Engineer: The target is the DUF6894 domain-containing protein from unclassified Methylobacterium. Both chains are numbered sequentially from their first residue.
Target sequence: MRFHFDLTDGRTTMSDVKGAEAADLGQAIDQAELVIEELRGAGELLDVDGPWDLLIRDAEGRVLHRMPVVRTD
Starting nanobody: EVQLVESGGGLVQTGGSLRLSCTASGSISKFKRMGWYRQVPGTQYELVAGIFGERWVQYEDSVKGRFTISRDNAKNTLYLQMNSLKPEDTGMYYCAGREGGSSDYSWGQGTQVTVSS

Predicted starting complex, target first:
Amino acid sequence: MRFHFDLTDGRTTMSDVKGAEAADLGQAIDQAELVIEELRGAGELLDVDGPWDLLIRDAEGRVLHRMPVVRTD
Amino acid sequence: EVQLVESGGGLVQTGGSLRLSCTASGSISKFKRMGWYRQVPGTQYELVAGIFGERWVQYEDSVKGRFTISRDNAKNTLYLQMNSLKPEDTGMYYCAGREGGSSDYSWGQGTQVTVSS
């Protein structure tokens, strides 16, 4: 199944044009965690104020899961 | 100082297409966030399309499905493919980019797009 990892700060949503293949949502979440680590580690965070979330969206456009990008602990 | 130069504007009829190009004097890969902005004289600039890296894109609602932003780092070029053009798309189009960790944008000089009935 194809999933997309969109980015949002609650006002603006940036769409993932690449997407990723995963067998199910659990595997999609595992892949999304790697994407989040790359964003944090590479310093490639978006310049828009406010906390960023990653949205896992299916091919039909339904948002199935939401994860914070910036760790605040 | 990296300079951005737009090209590809012009006069086109409603329903037509144009492809805008934005070429950087240095490496475009240093710009983590880039976008296309437009302005009708006497109005504020509006973001038409934005791209972060090569993966995340955003579009102003009125252009979704008609415009496509893309970048080619090997050619040092950012593109805006504009299809199904309408008279309300008329304006000056600017390329802009921001380096990672910087608050300052680099802007081009603009290219005019005019869509006639």

Analyst: Structures and outcomes alike are computed here; no binding has been measured.

Engineer: The first candidate carries R55→S + V57→Y, both in CDR2. What do the old residues do?

Analyst: The binder's R55 forms a salt bridge with the target's D16, lies against D16 and K18, and shares a backbone-to-backbone hydrogen bond with V17. V57 pairs its backbone with S15 and rests against V17. With both changed, the candidate is predicted to bind far worse than the starting design, which stays the running best. The model finds no placement it trusts for either new residue. Serine is short and uncharged, so it probably cannot replace arginine's pull on D16, but the share owed to tyrosine is unknown.

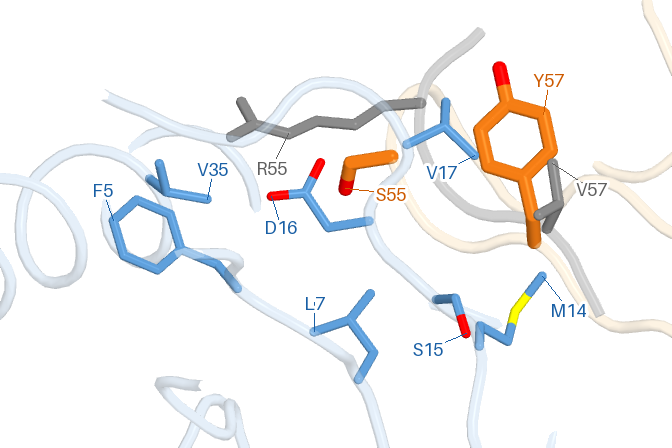
Close-up of R55→S + V57→Y laid onto the earlier design's pose, with the old side chains gray, the new ones orange and target residues including D16, V17 and S15 blue. In every panel, a dashed line is a polar contact in that particular model; a bond that most other predictions lack is treated as absent in the text.

Engineer: Next is I51→K + R55→T, again in CDR2. What is at stake?

Analyst: I51 makes only slight contact with the target's M14, while R55 has the D16 salt bridge and the V17 backbone bond just described. The pair is computed to be highly unfavorable, and the starting design remains the running best. Neither new side chain gets a reliable position. Threonine, like serine, has no charge to offer D16, which is a likely part of the problem; lysine's part cannot be separated.

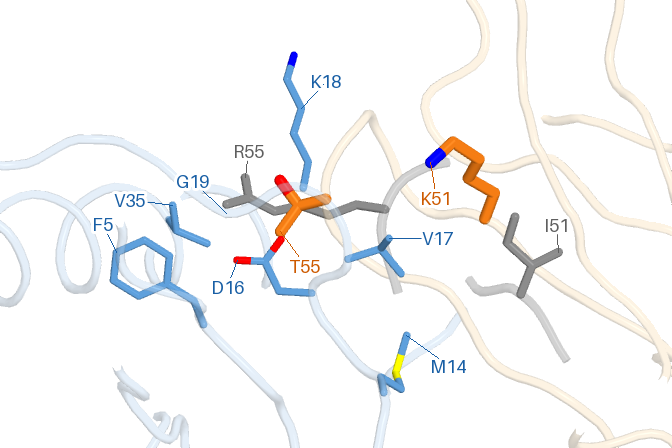
Close-up of I51→K + R55→T, with the target's M14, D16, V17, K18 and G19 among the residues drawn.

Engineer: Moving to CDR3, a candidate has G100→A + S103→R. Do those positions touch anything?

Analyst: Neither has a lasting contact with the target in the running best. Predicted binding is stronger with the pair, so both mutations are carried forward. A100 now lightly meets the target's A42 and E44, and R103 still reaches nothing. Elsewhere, R55 gains a side-chain hydrogen bond to the backbone of G19. Alanine's extra methyl may help a little at A42, but these small contacts do not fully explain the gain, nor show which mutation earns it.

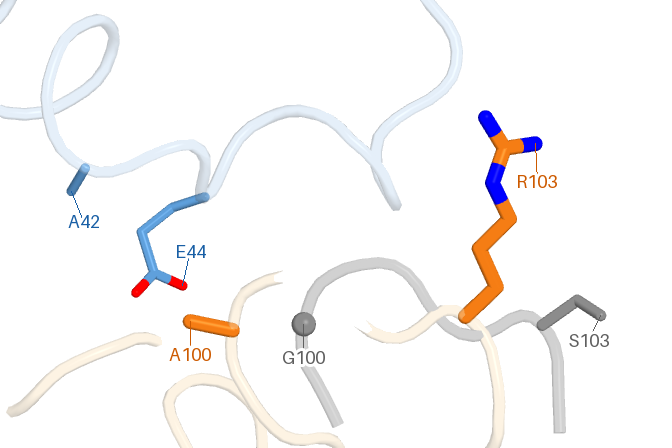
Close-up of G100→A + S103→R, with the target's A42 and E44.

Engineer: With those two in place, consider W56→E in CDR2, on its own.

Analyst: W56 spreads over the target's L7, M14, D16, V35 and L39, and its side chain hydrogen-bonds to the backbone of F5. The candidate is predicted to bind far worse, and the running best is unchanged. Glutamate has no dependable placement. A negative charge is a poor match for a largely hydrophobic patch that also includes the acidic D16, which probably accounts for much of the loss.

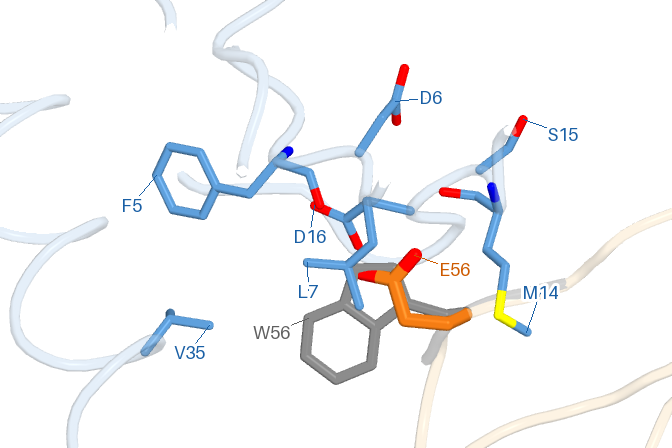
Close-up of W56→E laid onto the earlier design's pose, with the target's F5, L7, M14, D16 and V35 among the residues drawn.

Engineer: What about K32→S in CDR1 + Q58→N in CDR2?

Analyst: K32 lies along the target's E44, and Q58 sits against M14. Predicted binding is about the same, so neither mutation is kept. S32 loses its lasting contact, while N58 touches T12 as well as M14, and the binder's F52 picks up L7. The lost and gained contacts may roughly cancel.

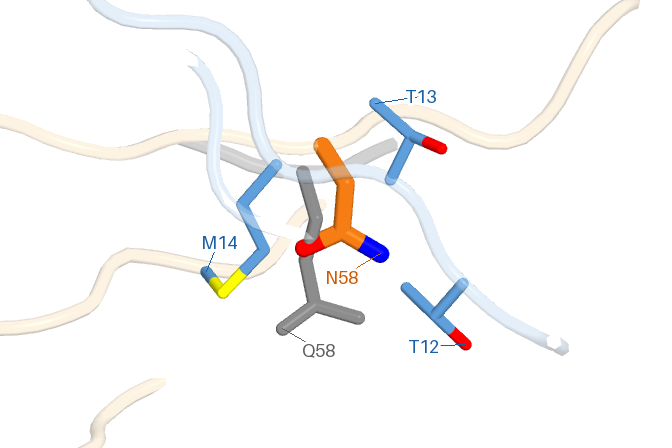
Close-up of Q58→N, with the target's T12, T13 and M14.

Engineer: Now two tryptophans: R55→W in CDR2 + G101→W in CDR3.

Analyst: In the running best, R55 bridges to the target's D16, lies against K18, and bonds to V17 and G19. G101 touches nothing consistently. The pair is computed to be very unfavorable and is dropped. Neither tryptophan settles into a believable position. Tryptophan is large but uncharged, so size probably does not make up for the missing salt bridge, though the second tryptophan could also do harm.

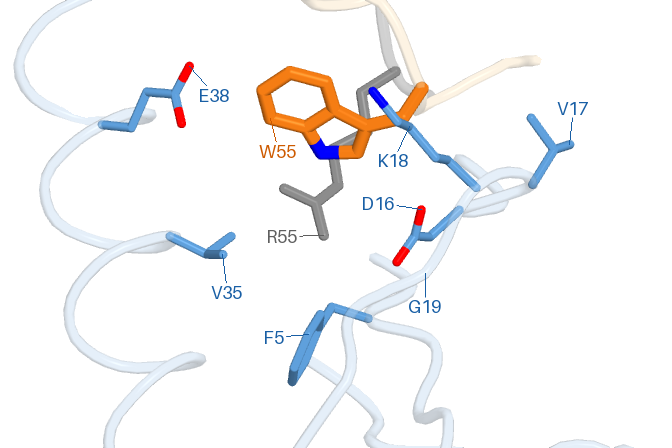
Close-up of R55→W, with the target's D16, V17, K18 and G19 among the residues drawn.

Engineer: Would Q58→N + R98→K behave differently? That pairs CDR2 with CDR3.

Analyst: Q58 rests on the target's M14, and R98 has no stable partner in the running best. The candidate comes out level with the running best, which is retained. N58 keeps the M14 contact and K98 forms a salt bridge with E44. Both swaps preserve the general character of the side chain, which fits a neutral result, although the contacts do not explain why the new salt bridge brings no predicted gain.

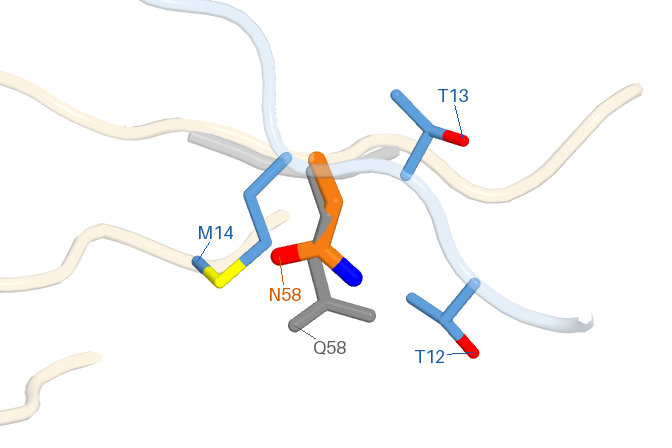
Close-up of Q58→N, with the target's T12, T13 and M14.

Engineer: Keep R98→K but combine it with V57→Q?

Analyst: V57 pairs its backbone with the target's S15 and touches V17; R98 is still without a partner. This candidate is predicted to bind worse, so the running best stands. Q57 keeps both of V57's contacts, and K98 bridges to D47 and bonds to the backbone of E44. F52 also gains L7, and Q58 gains T12. R55, however, loses its contact with K18 and its bond to G19. That loss may outweigh the gains, but the pair leaves the cause unresolved.

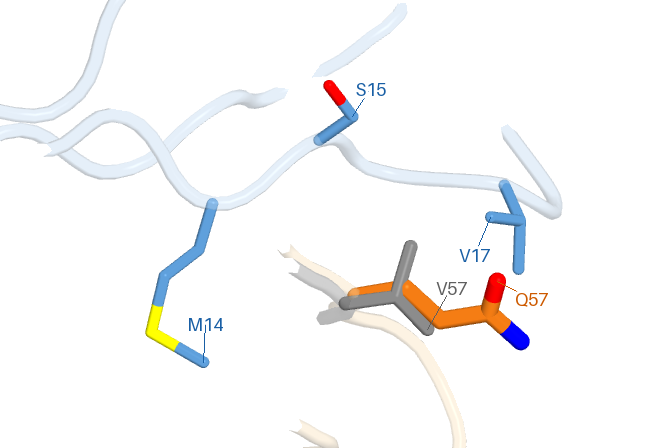
Close-up of V57→Q, with the target's M14, S15 and V17.

Engineer: And W56→F + R98→K?

Analyst: W56 covers the target's L7, M14, D16, V35 and L39 and bonds to the backbone of F5, while R98 has no steady partner. The pair is computed to be unfavorable, and neither mutation is adopted. F56 still covers the same patch and touches F5, but the hydrogen bond is gone. K98 only grazes V48, and F52 gains L7. Phenylalanine's side chain cannot hydrogen-bond as tryptophan's does, a plausible reason for the decline.

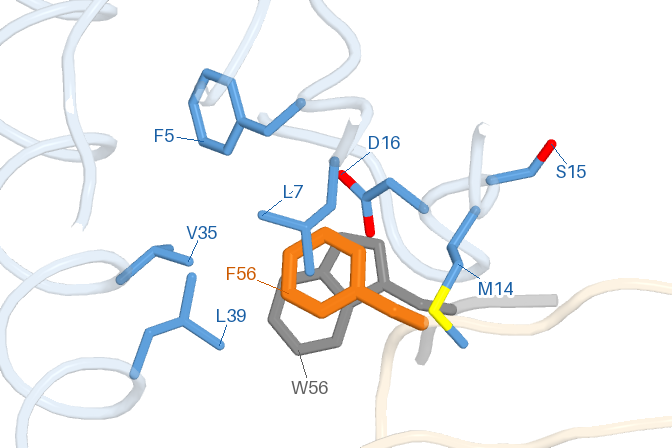
Close-up of W56→F, with the target's F5, L7, M14, D16, V35 and L39 among the residues drawn.

Engineer: Try neighbors in CDR2: E54→Y + R55→W.

Analyst: E54 makes slight contact with the target's V17, next to R55's bonds to D16, V17 and G19. Predicted binding is much weaker, and the running best does not change. Both aromatic residues lack a trustworthy placement. The missing positive charge opposite D16 is again a likely contributor, with tyrosine's effect unknown.

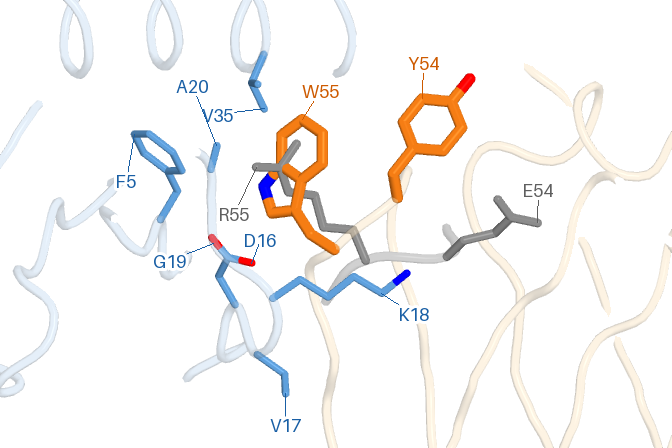
Close-up of E54→Y + R55→W, with the target's D16, V17, K18 and G19 among the residues drawn.

Engineer: What does W56→F do alone?

Analyst: The same tryptophan contacts are at stake: the patch from L7 to L39 on the target and the bond to F5's backbone. Alone, the mutation is predicted to bind far worse, so W56 stays. This time the model cannot place F56 with confidence. Losing the hydrogen bond and some aromatic surface is a reasonable explanation, but it does not say why the drop is larger than when R98→K came along.

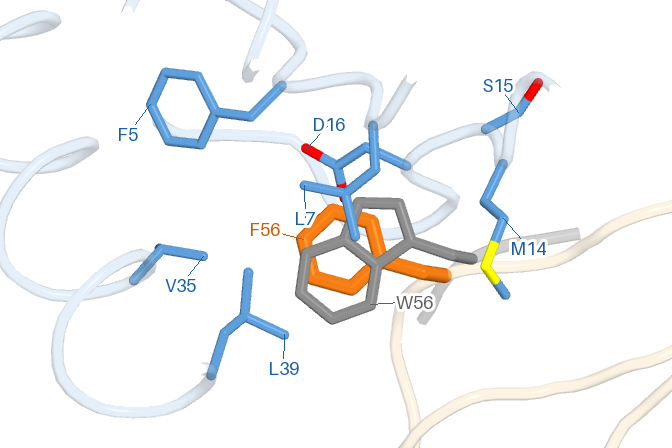
Close-up of W56→F as a single mutation, with the target's F5, L7, M14, D16, V35 and L39 among the residues drawn.

Engineer: Next, V57→K in CDR2 + R98→S in CDR3.

Analyst: V57 has its backbone pairing with the target's S15 and its contact with V17; R98 has no lasting contact. The candidate is computed to be strongly unfavorable and is set aside. Neither replacement has a credible position. Lysine's charge is a poor match for the hydrophobic V17, which may contribute, but the two mutations were not separated.

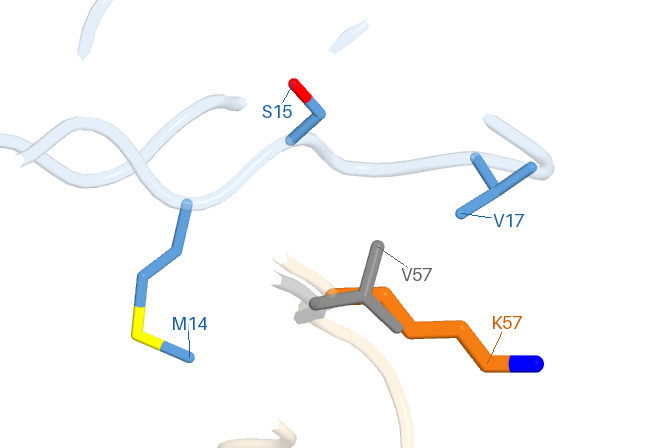
Close-up of V57→K, with the target's M14, S15 and V17.

Engineer: Now K32→S returns, this time with F52→L.

Analyst: K32 lies along the target's E44, and F52 touches M14, L39 and E44. Predicted binding is stronger, and both mutations join G100→A and S103→R in the running best. S32 hydrogen-bonds to E44, while L52 keeps M14 and E44 but gives up L39. Serine's small polar side chain seems to suit E44 here. K32→S was neutral beside Q58→N, which hints that leucine matters, but the gain belongs to the pair.

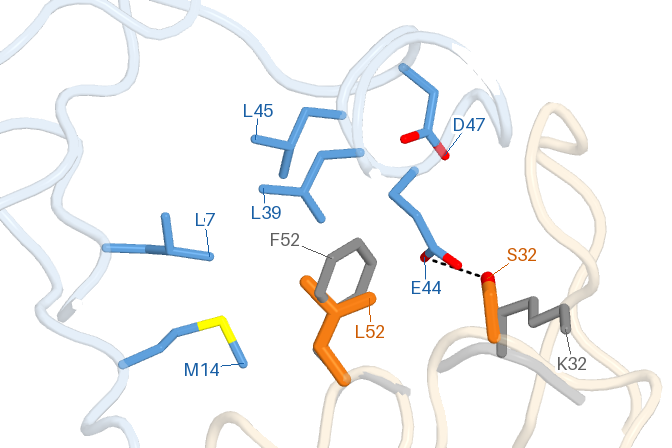
Close-up of K32→S + F52→L, with the target's M14, L39 and E44 among the residues drawn.

Engineer: On that new background, how does W56→F + A100→P fare?

Analyst: W56 holds its usual patch and its bond to F5's backbone, and A100 lightly touches the target's A42, G43 and E44. The candidate is predicted to bind worse, leaving the running best in place. F56 covers the patch without the hydrogen bond, P100 sits against A42 only, and S32 gains contact with E44. The missing bond is a likely factor, though proline may add to the loss.

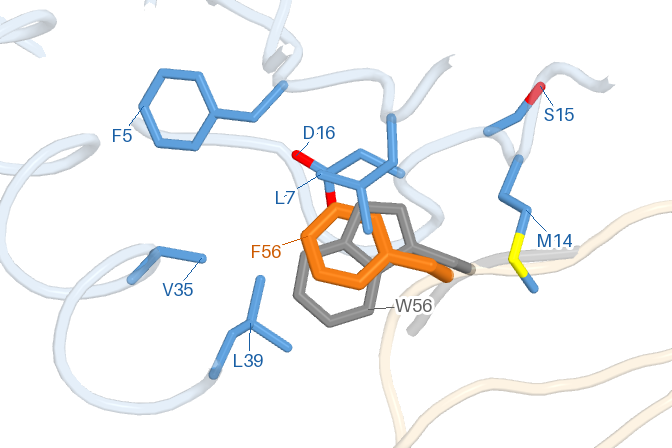
Close-up of W56→F, with the target's F5, L7, M14, D16, V35 and L39 among the residues drawn.

Engineer: What if R55→Y is tested by itself?

Analyst: R55 still has the D16 salt bridge, the contact with K18, and the bonds to V17 and G19 on the target. Predicted binding falls sharply, and arginine is retained. Tyrosine has no reliable placement. With no companion mutation to blame, the loss belongs to this position, most likely because tyrosine cannot supply the positive charge facing D16.

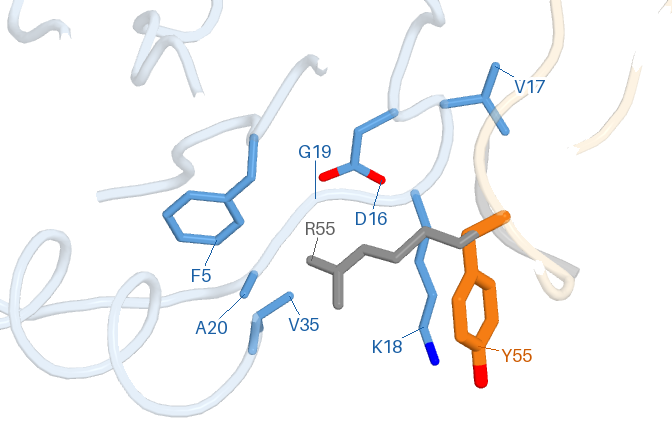
Close-up of R55→Y, with the target's D16, V17, K18 and G19 among the residues drawn.

Engineer: And R55→Q + V57→A?

Analyst: R55 has those same contacts, and V57 pairs with the target's S15 and touches V17. The pair is predicted to bind far worse and is not carried forward. Both new residues lack a convincing position. Glutamine is polar but uncharged, so the D16 salt bridge is lost; alanine's smaller side chain may also cost contact with V17.

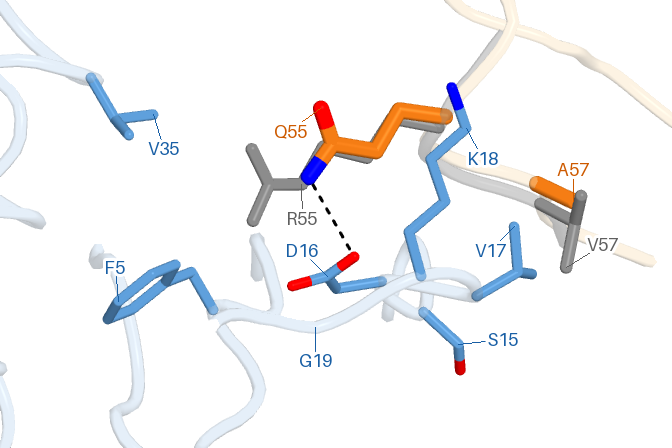
Close-up of R55→Q + V57→A, with the target's S15, D16, V17, K18 and G19 among the residues drawn.

Engineer: Then G53→F, a single mutation in CDR2?

Analyst: G53 has no lasting contact with the target. The mutation is computed to be favorable, and F53 enters the running best. It lies against E44, where S32 also gains contact and the binder's R33 and R98 both form salt bridges. The larger side chain probably adds contact surface beside E44, and the gain is this mutation's alone.

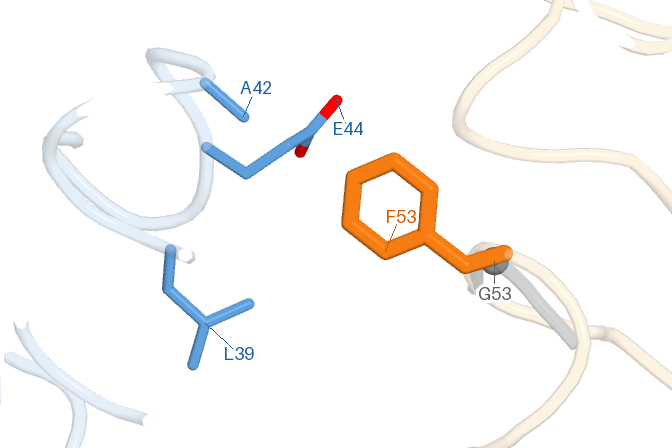
Close-up of G53→F, with the target's L39, A42 and E44.

Engineer: Which design is the overall best?

Analyst: It is this one, with K32→S, F52→L, G53→F, G100→A and S103→R. It is predicted to bind far better than the starting design, though confidence in the modelled interface is only moderate.
Final nanobody: EVQLVESGGGLVQTGGSLRLSCTASGSISKFSRMGWYRQVPGTQYELVAGILFERWVQYEDSVKGRFTISRDNAKNTLYLQMNSLKPEDTGMYYCAGREAGSRDYSWGQGTQVTVSS

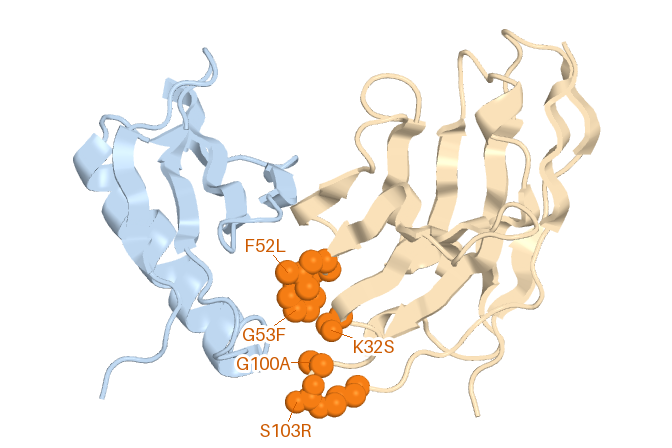
The whole final complex, with the target pale blue, the binder pale orange and the side chains that differ from the start shown as orange spheres.

Engineer: What does this target want from a binder?

Analyst: The predictions favor two anchors in CDR2. Position 55 needs a long, positively charged side chain for the target's D16, and arginine also bonds to G19. Serine, threonine, glutamine, tryptophan and tyrosine all accompany large predicted losses, and tyrosine does so alone. Position 56 needs tryptophan, which covers L7, M14, V35 and L39 and bonds to F5's backbone. Phenylalanine and glutamate each fail alone.

Beside them, valine at 57 is the safest choice against S15 and V17. Tyrosine, glutamine, lysine and alanine all appear in losing pairs, so their individual costs remain uncertain. Position 58 is more tolerant: asparagine is neutral in two pairs.

Around the target's acidic E44, the predictions favor a mixed cluster: serine at 32, leucine at 52, phenylalanine at 53, and arginines at 33 and 98. Only phenylalanine's benefit is isolated. Alanine at 100 belongs to a helpful pair, whereas proline there appears only in a losing one. Above all, avoid giving up the charge at 55 or the tryptophan at 56 for contacts elsewhere.